# Designing a minibinder against a Helcococcus histidine kinase

A tryptophan on a target helix sits at the heart of this site, with a tyrosine beside it, leucines toward one end and lysine-rich strands and loops toward the other. The target is a histidine kinase from Helcococcus, possibly just one domain, and the binder is a 68-residue pair of helices. All structures and binding effects here are model predictions, not experimental findings.

Target: MGILFNKNEEVRTAVKNNFSTDKDYLIVSKYNSTSKSLLKMLISNLWGIYSSSRTFILYFNVDGIYIKEISTSMKSKFNYHSWSDIKNFKSDDKGNKAIISFNYLQKEHSYEVPFDNTKYLKDNKKRYYELNEKDFYM

Starting binder: NELEKEYEDLESEINEAIEDDIEILEENPDDPEVVAKALSFLIISLEAKEEARAIYEILKEEEEEAQQ

Predicted starting complex, target first:
């Protein structure tokens, strides 16, 4: 997780440096909607812990979604995902969190948007609702 | 069927994590903390891939025997 105390400002700075804005991004974790797979239940607990701990920045604009994994390094790049290659985009507001899912080139992406107000997740809920009002620039 | 689809989905998820960890290693070769983390995650993912394959083969064999 790196330096948790300053993570929110590091994320804001990364977005500002790459896109010249400190808006239109979400801090998310990987979401797995299925929990009853026998295969997943039988593989090692370390994989389950790692896969559920993966953390990303999602940045949205008119061109698509830029995704950066931040759980290992803040120095990783934003990977571009064009709206033209995205299918079945959904945003599901659960109240205390939201689930964002879509298929990119037939690969499923699913993310949890936490709404808690911890230091590194500050304003995530506000950014989510502002993006939702714009239909995520789709 | 269901078992094969579950395996293919899980293998795809693990392969994606492997590819992402390799990319992190390639982008950060001189950062020892990042290298150590990415290598640890890569090892976890590689072991999960082998375990998933082994478990899938056992379950598939049991499924085929039950159909005879």

Each variant is made from, and compared with, the leading binder at that point, called the parent sequence. Swaps are always in the binder.

## A48L

A48, on the binder's second helix, rests against target W47. What does leucine do here?

The variant is predicted to bind much worse, and the model cannot place it reliably. There may be little room beside the tryptophan for more than alanine's methyl group. The starting binder remains the parent.

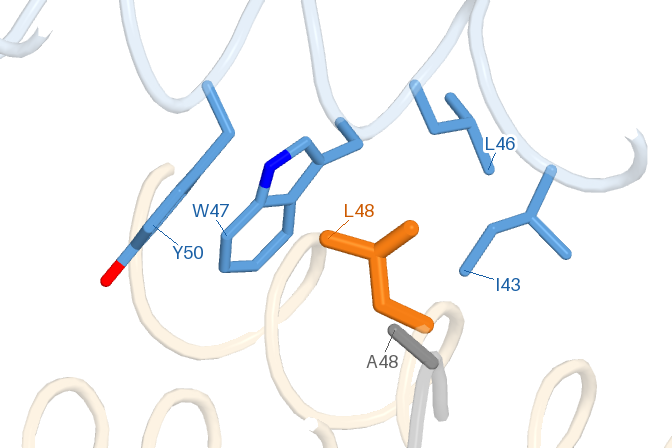
A48L near target I43, L46, W47 and Y50, with the old side chain gray, the new one orange and target residues blue. The close-ups each come from a single predicted structure, whose polar contacts are dashed; the text counts only contacts that most of the models share.

## S45R

One turn away, binder S45 also touches target W47. How does arginine compare?

It scores far below the parent, with no dependable binding position, and is dropped. A long, charged side chain is probably hard to accommodate against this aromatic surface.

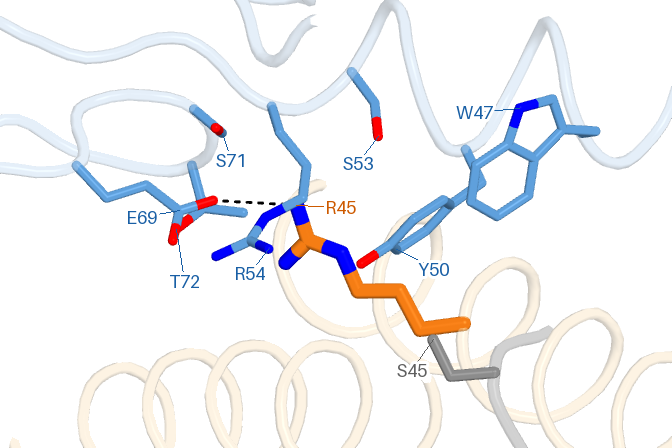
S45R with target W47, Y50, R54 and E69.

## E13Q/E27Y/V34I

On the first helix, binder E13 forms a salt bridge with target K40 and touches W47, while E27 lies against target K77. On the second, V34 meets target S73. What follows from swapping all three?

Predicted binding is sharply reduced, and the set is discarded. Glutamine cannot keep the salt bridge, but the placement is too uncertain to show contacts, and no single swap can be blamed.

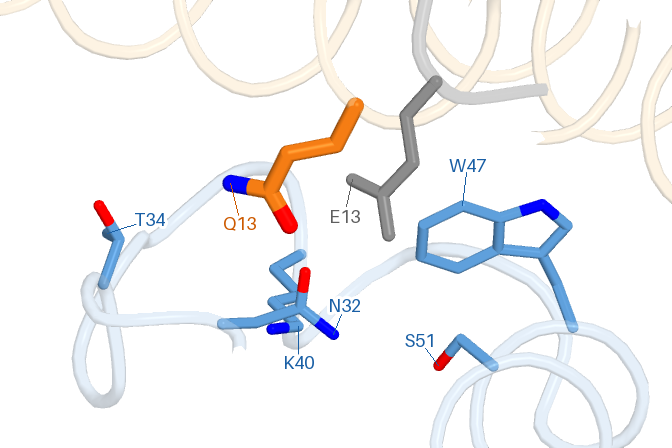
E13Q with target K40, W47 and S51.

## E27L

What happens when only binder E27, the neighbor of target K77, becomes leucine?

The variant is predicted to bind more weakly, and its position becomes uncertain. An acid plausibly suits this loop, which carries both K75 and K77, so glutamate stays.

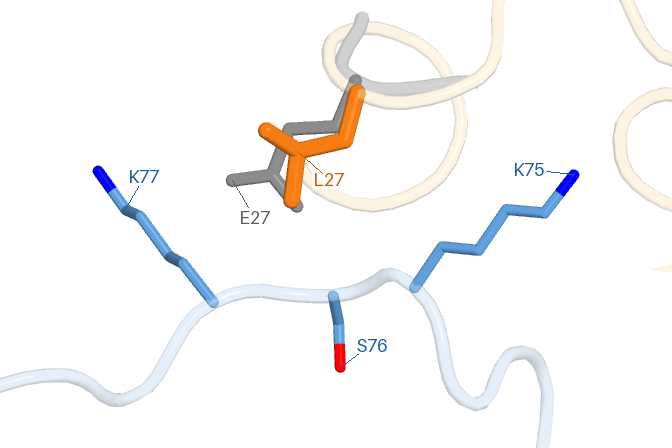
E27L, overlaid on the parent's pose, with target K75, S76 and K77.

## L10M/D21Y/A38Y

Binder L10 nestles among target L39, K40 and I43, D21 hydrogen-bonds to target Y50, and A38 grazes target T72. How do a methionine and two tyrosines fare?

Together they are predicted to destabilize the complex greatly, leaving no trustworthy arrangement. Two added rings may crowd the area around target Y50 and T72, though the swaps cannot be separated. None is kept.

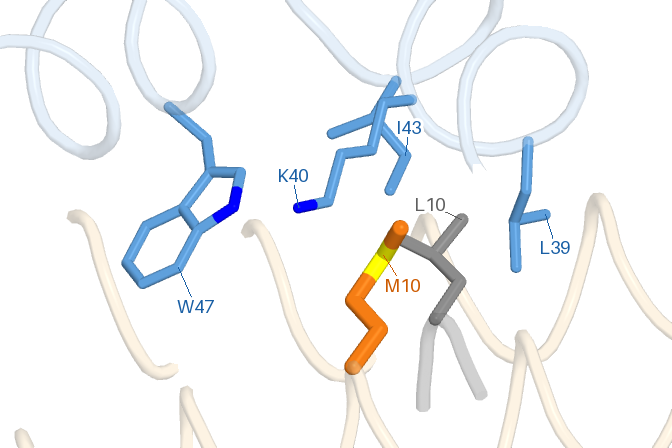
L10M with target L39, K40, I43 and W47.

## D20W

Binder D20, on the first helix, forms a salt bridge with target R54 but lies near the like charge of target E69. What does tryptophan change?

The variant is predicted to bind better and becomes the parent sequence. W20 spreads across target F56, I67, K68, E69 and N79. Binder E13 also gains a hydrogen bond to target S51, and binder E23 and I24 reach target K77 and S76. Covering the partly hydrophobic strands and removing a repulsion probably outweigh the lost salt bridge.

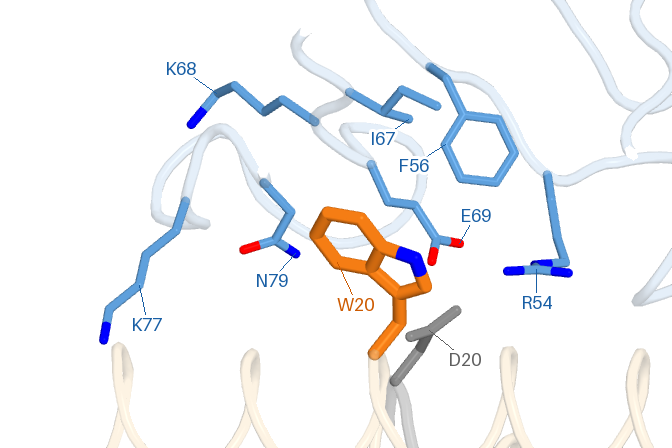
D20W with target R54, F56, I67, K68, E69 and N79.

## A52V

Binder A52, on the second helix, only brushes target L39 and I43. What is the effect of valine?

Predicted binding is reduced, so alanine stays. V52 does settle against target I43, but binder L10 and E13 lose their contacts with target K40, including the salt bridge. The added bulk may nudge the first helix away.

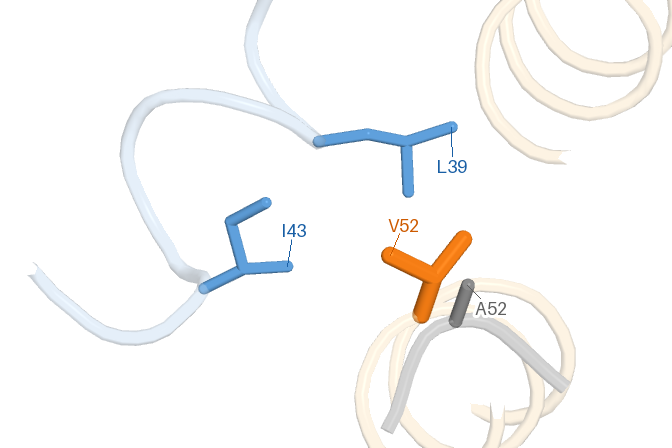
A52V with target L39 and I43.

## F41H

Binder F41, on the second helix, leans on target Y50. How does histidine perform?

It is predicted to stabilize the complex and joins W20 in the parent sequence. H41 still meets target Y50 and now also touches and hydrogen-bonds to T72, although the binder's E13 loses target S51 and its V34 loses target S73. A polar ring seems well suited to a spot between a tyrosine and a threonine.

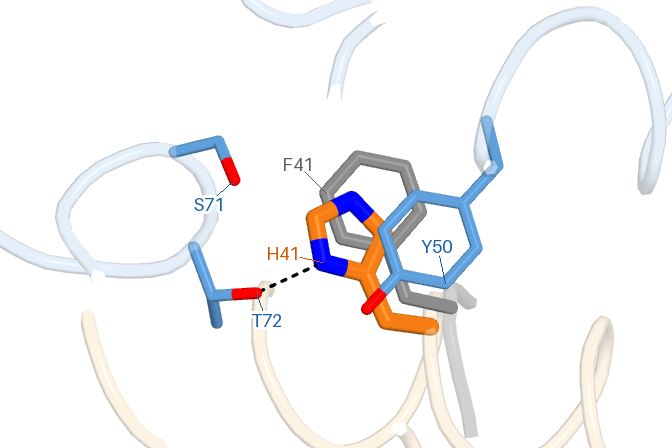
F41H with target Y50, S71 and T72.

## E6Y/L10F/A38L

Binder E6 hydrogen-bonds to target S37, L10 sits among target L39, K40 and I43, and A38 skims target T72. What comes of enlarging all three?

The variant scores far below the parent and finds no convincing placement. Crowding or the loss of glutamate's hydrogen bond could be responsible, but neither is tested alone. The parent stands.

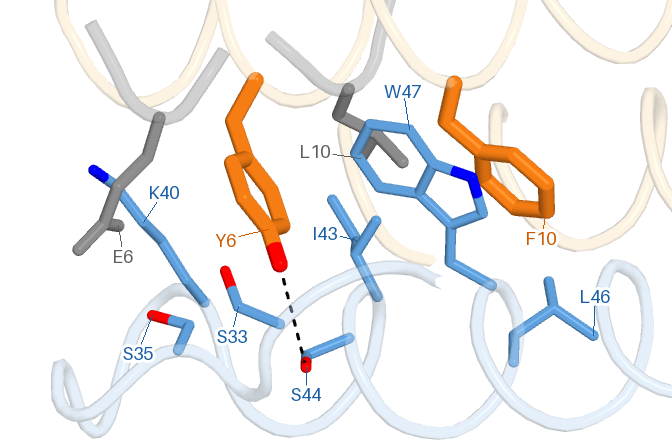
E6Y and L10F with target K40, I43, S44 and W47.

## Y7W

Binder Y7, early in the first helix, lies against target L39. Does a larger ring matter?

Predicted binding is essentially unchanged, and tyrosine is retained. W7 touches the same leucine, as binder Y56 now does too. Either ring apparently covers it adequately.

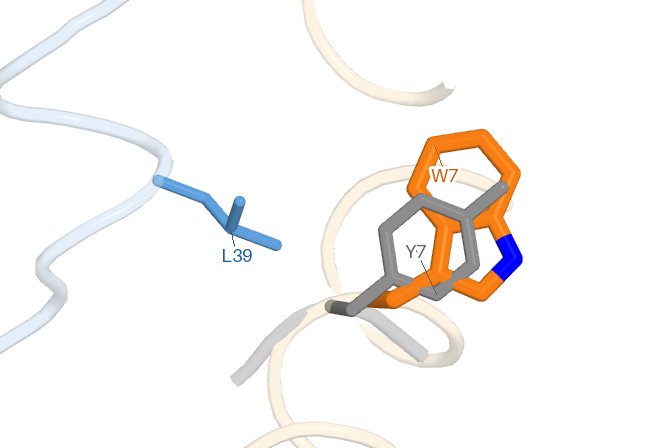
Y7W with target L39.

## D31Y

In the binder's connecting loop, D31 makes a salt bridge with target K75. What if it becomes tyrosine?

The variant scores level with the parent and is not adopted. Y31 lies along the lysine, so contact with the ring may roughly replace the charge pairing.

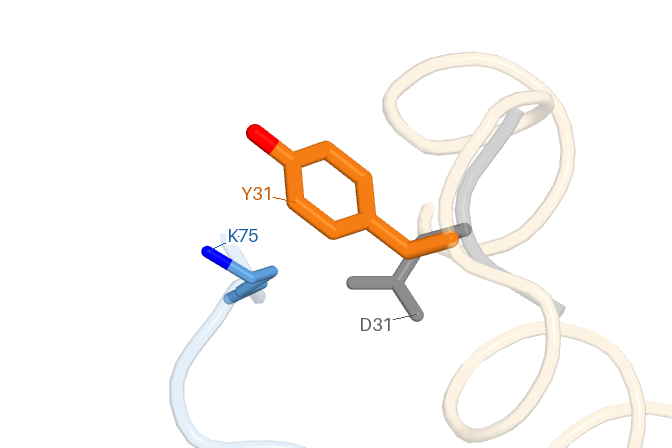
D31Y with target K75.

## S45V

In the current parent, binder S45 makes only glancing contact with target W47 and Y50. What does valine do?

It is predicted to bind much more weakly and is set aside. With no reliable model of the complex, contacts offer no explanation. Valine's branched shape may fit poorly among these particular neighbors.

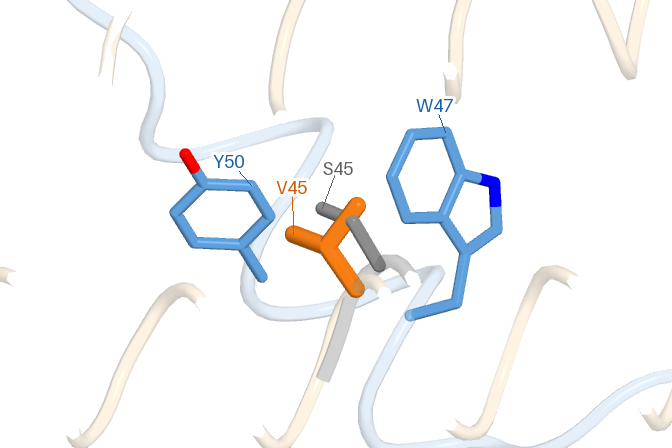
S45V with target W47 and Y50.

## A38Q

Binder A38 sits on the second helix, just within reach of target T72. How does glutamine fare?

Predicted binding is greatly reduced, with no settled position, and alanine stays. Tyrosine and leucine here also belonged to variants that scored far below their parents, which suggests that space is tight.

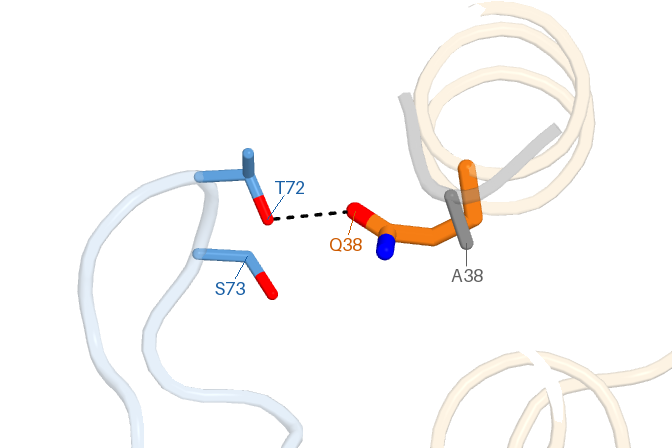
A38Q with target T72 and S73.

## E19G

Binder E19, on the first helix, forms a salt bridge with target K107 in this parent. What does glycine do in its place?

The variant is predicted to bind about as well, and the parent is kept. G19 has no lasting target contact, and binder E51 stops resting against target S44. The salt bridge probably contributes little, as is common for exposed charge pairs.

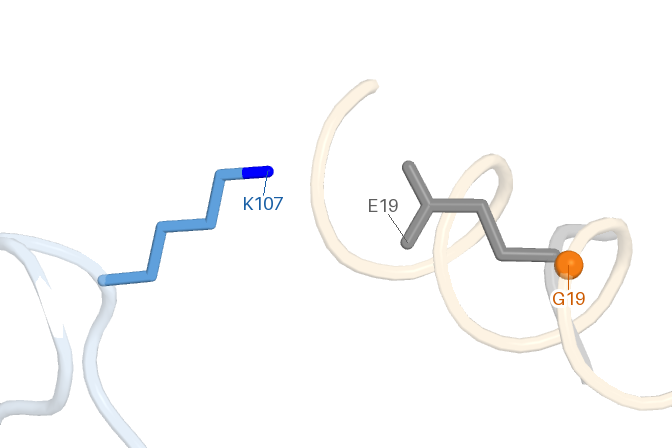
E19G with target K107.

## N15D/W20D/H41D

Binder N15 makes no consistent target contact, W20 covers the target patch around F56 and I67, and H41 engages target Y50 and T72. What do three aspartates bring?

They are predicted to bind far worse and are rejected. D15 stays clear of the target, D20 regains target R54 but again approaches E69, and D41 touches only Y50. Binder E16 loses its salt bridge to R54, among other shifts. Undoing both earlier gains is the likely cause, though each swap's share is unknown.

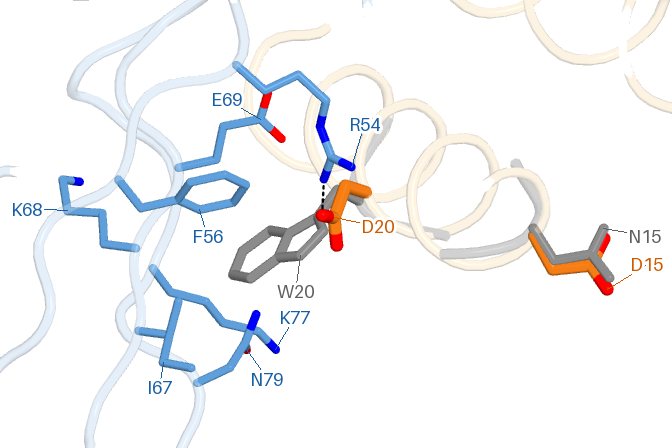
W20D and N15D with target R54, F56, I67 and E69.

## S45R with W20 and H41

Binder S45 lightly contacts target W47 and Y50. How does arginine behave in this later parent?

It again scores far below the parent, cannot be placed with confidence, and is dropped. The same result in two backgrounds points to a local mismatch of size or charge.

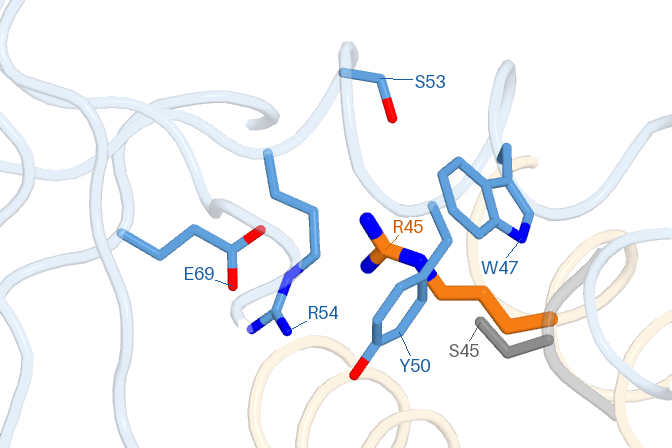
S45R with target W47, Y50, R54 and E69.

## E27L/I44V/A52V

Binder E27 now forms a salt bridge with target K77, I44 on the second helix contacts target L46, W47 and Y50, and A52 grazes target L39 and I43. How do these swaps combine?

The variant is predicted to bind much more weakly and goes no further. L27 touches target S76 and K77 and makes a backbone hydrogen bond to K75, but the salt bridge is gone. V44 loses target Y50, and V52 meets target L42. The first helix seems to shift: binder L3 and E6 gain contacts, while Y7 loses target L39 and L10 loses target K40 and I43. E27L and A52V each reduced predicted binding alone, so the role of I44V is unclear.

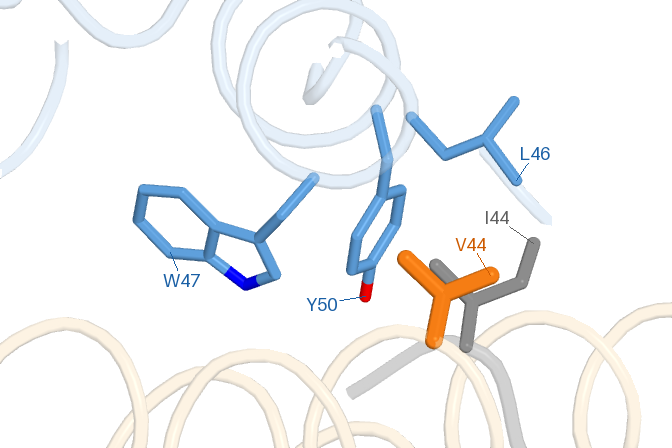
I44V with target L46, W47 and Y50.

## D21N/I24L/S45V

Binder D21 hydrogen-bonds to target Y50 and T72, I24 lies against target T72, S73 and S76, and S45 brushes target W47 and Y50. What do the three swaps do together?

The variant is predicted to bind more tightly, and all three are kept. N21 retains the bond to target Y50, L24 meets the same loop residues, and V45 sits against both aromatic rings. Nearby contacts rearrange: binder L10 gains target W47, I44 loses it, and A17 moves from W47 to Y50. Since S45V alone scored far below the same parent, its partners may help it fit, perhaps by removing a charge near the valine. No one swap can take the credit.

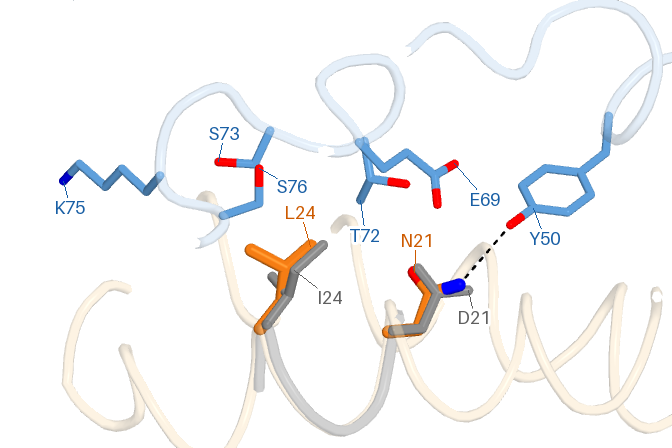
I24L and D21N with target Y50, T72, S73 and S76.

## The final design

The best design overall carries D20W/D21N/I24L/F41H/S45V. It is predicted to bind far better than the start, with a confidently modelled interface.

Final binder: NELEKEYEDLESEINEAIEWNIELLEENPDDPEVVAKALSHLIIVLEAKEEARAIYEILKEEEEEAQQ

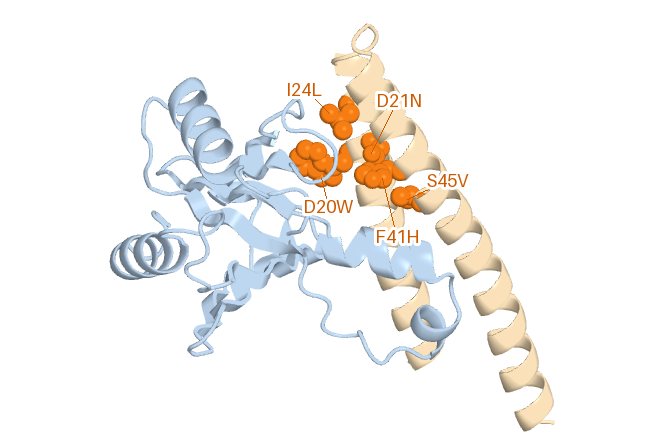
The final complex, with the target pale blue, the binder pale orange and changed side chains as orange spheres.

## What does this target want from a binder?

The predictions favor closely fitted, mostly nonpolar side chains around target W47 and Y50, supplied by binder L10, I14, A17, I44, V45 and A48. Binder Y7, L10, I55 and L59 extend that cover over target L38, L39, L42 and I43. The clearest individual gains come from a large aromatic at binder position 20, over target F56 and I67, and a hydrogen-bonding ring at 41, between target Y50 and T72. Binder position 21 supplies a hydrogen bond to target Y50, and an acid is preferred at 27, beside target K77.

The predictions argue against enlarging the binder's alanines at 38, 48 and 52, and against arginine at 45, where valine is favored only alongside N21 and L24. Binder positions 7, 19 and 31 tolerate the swaps tried, making them the likeliest places to vary.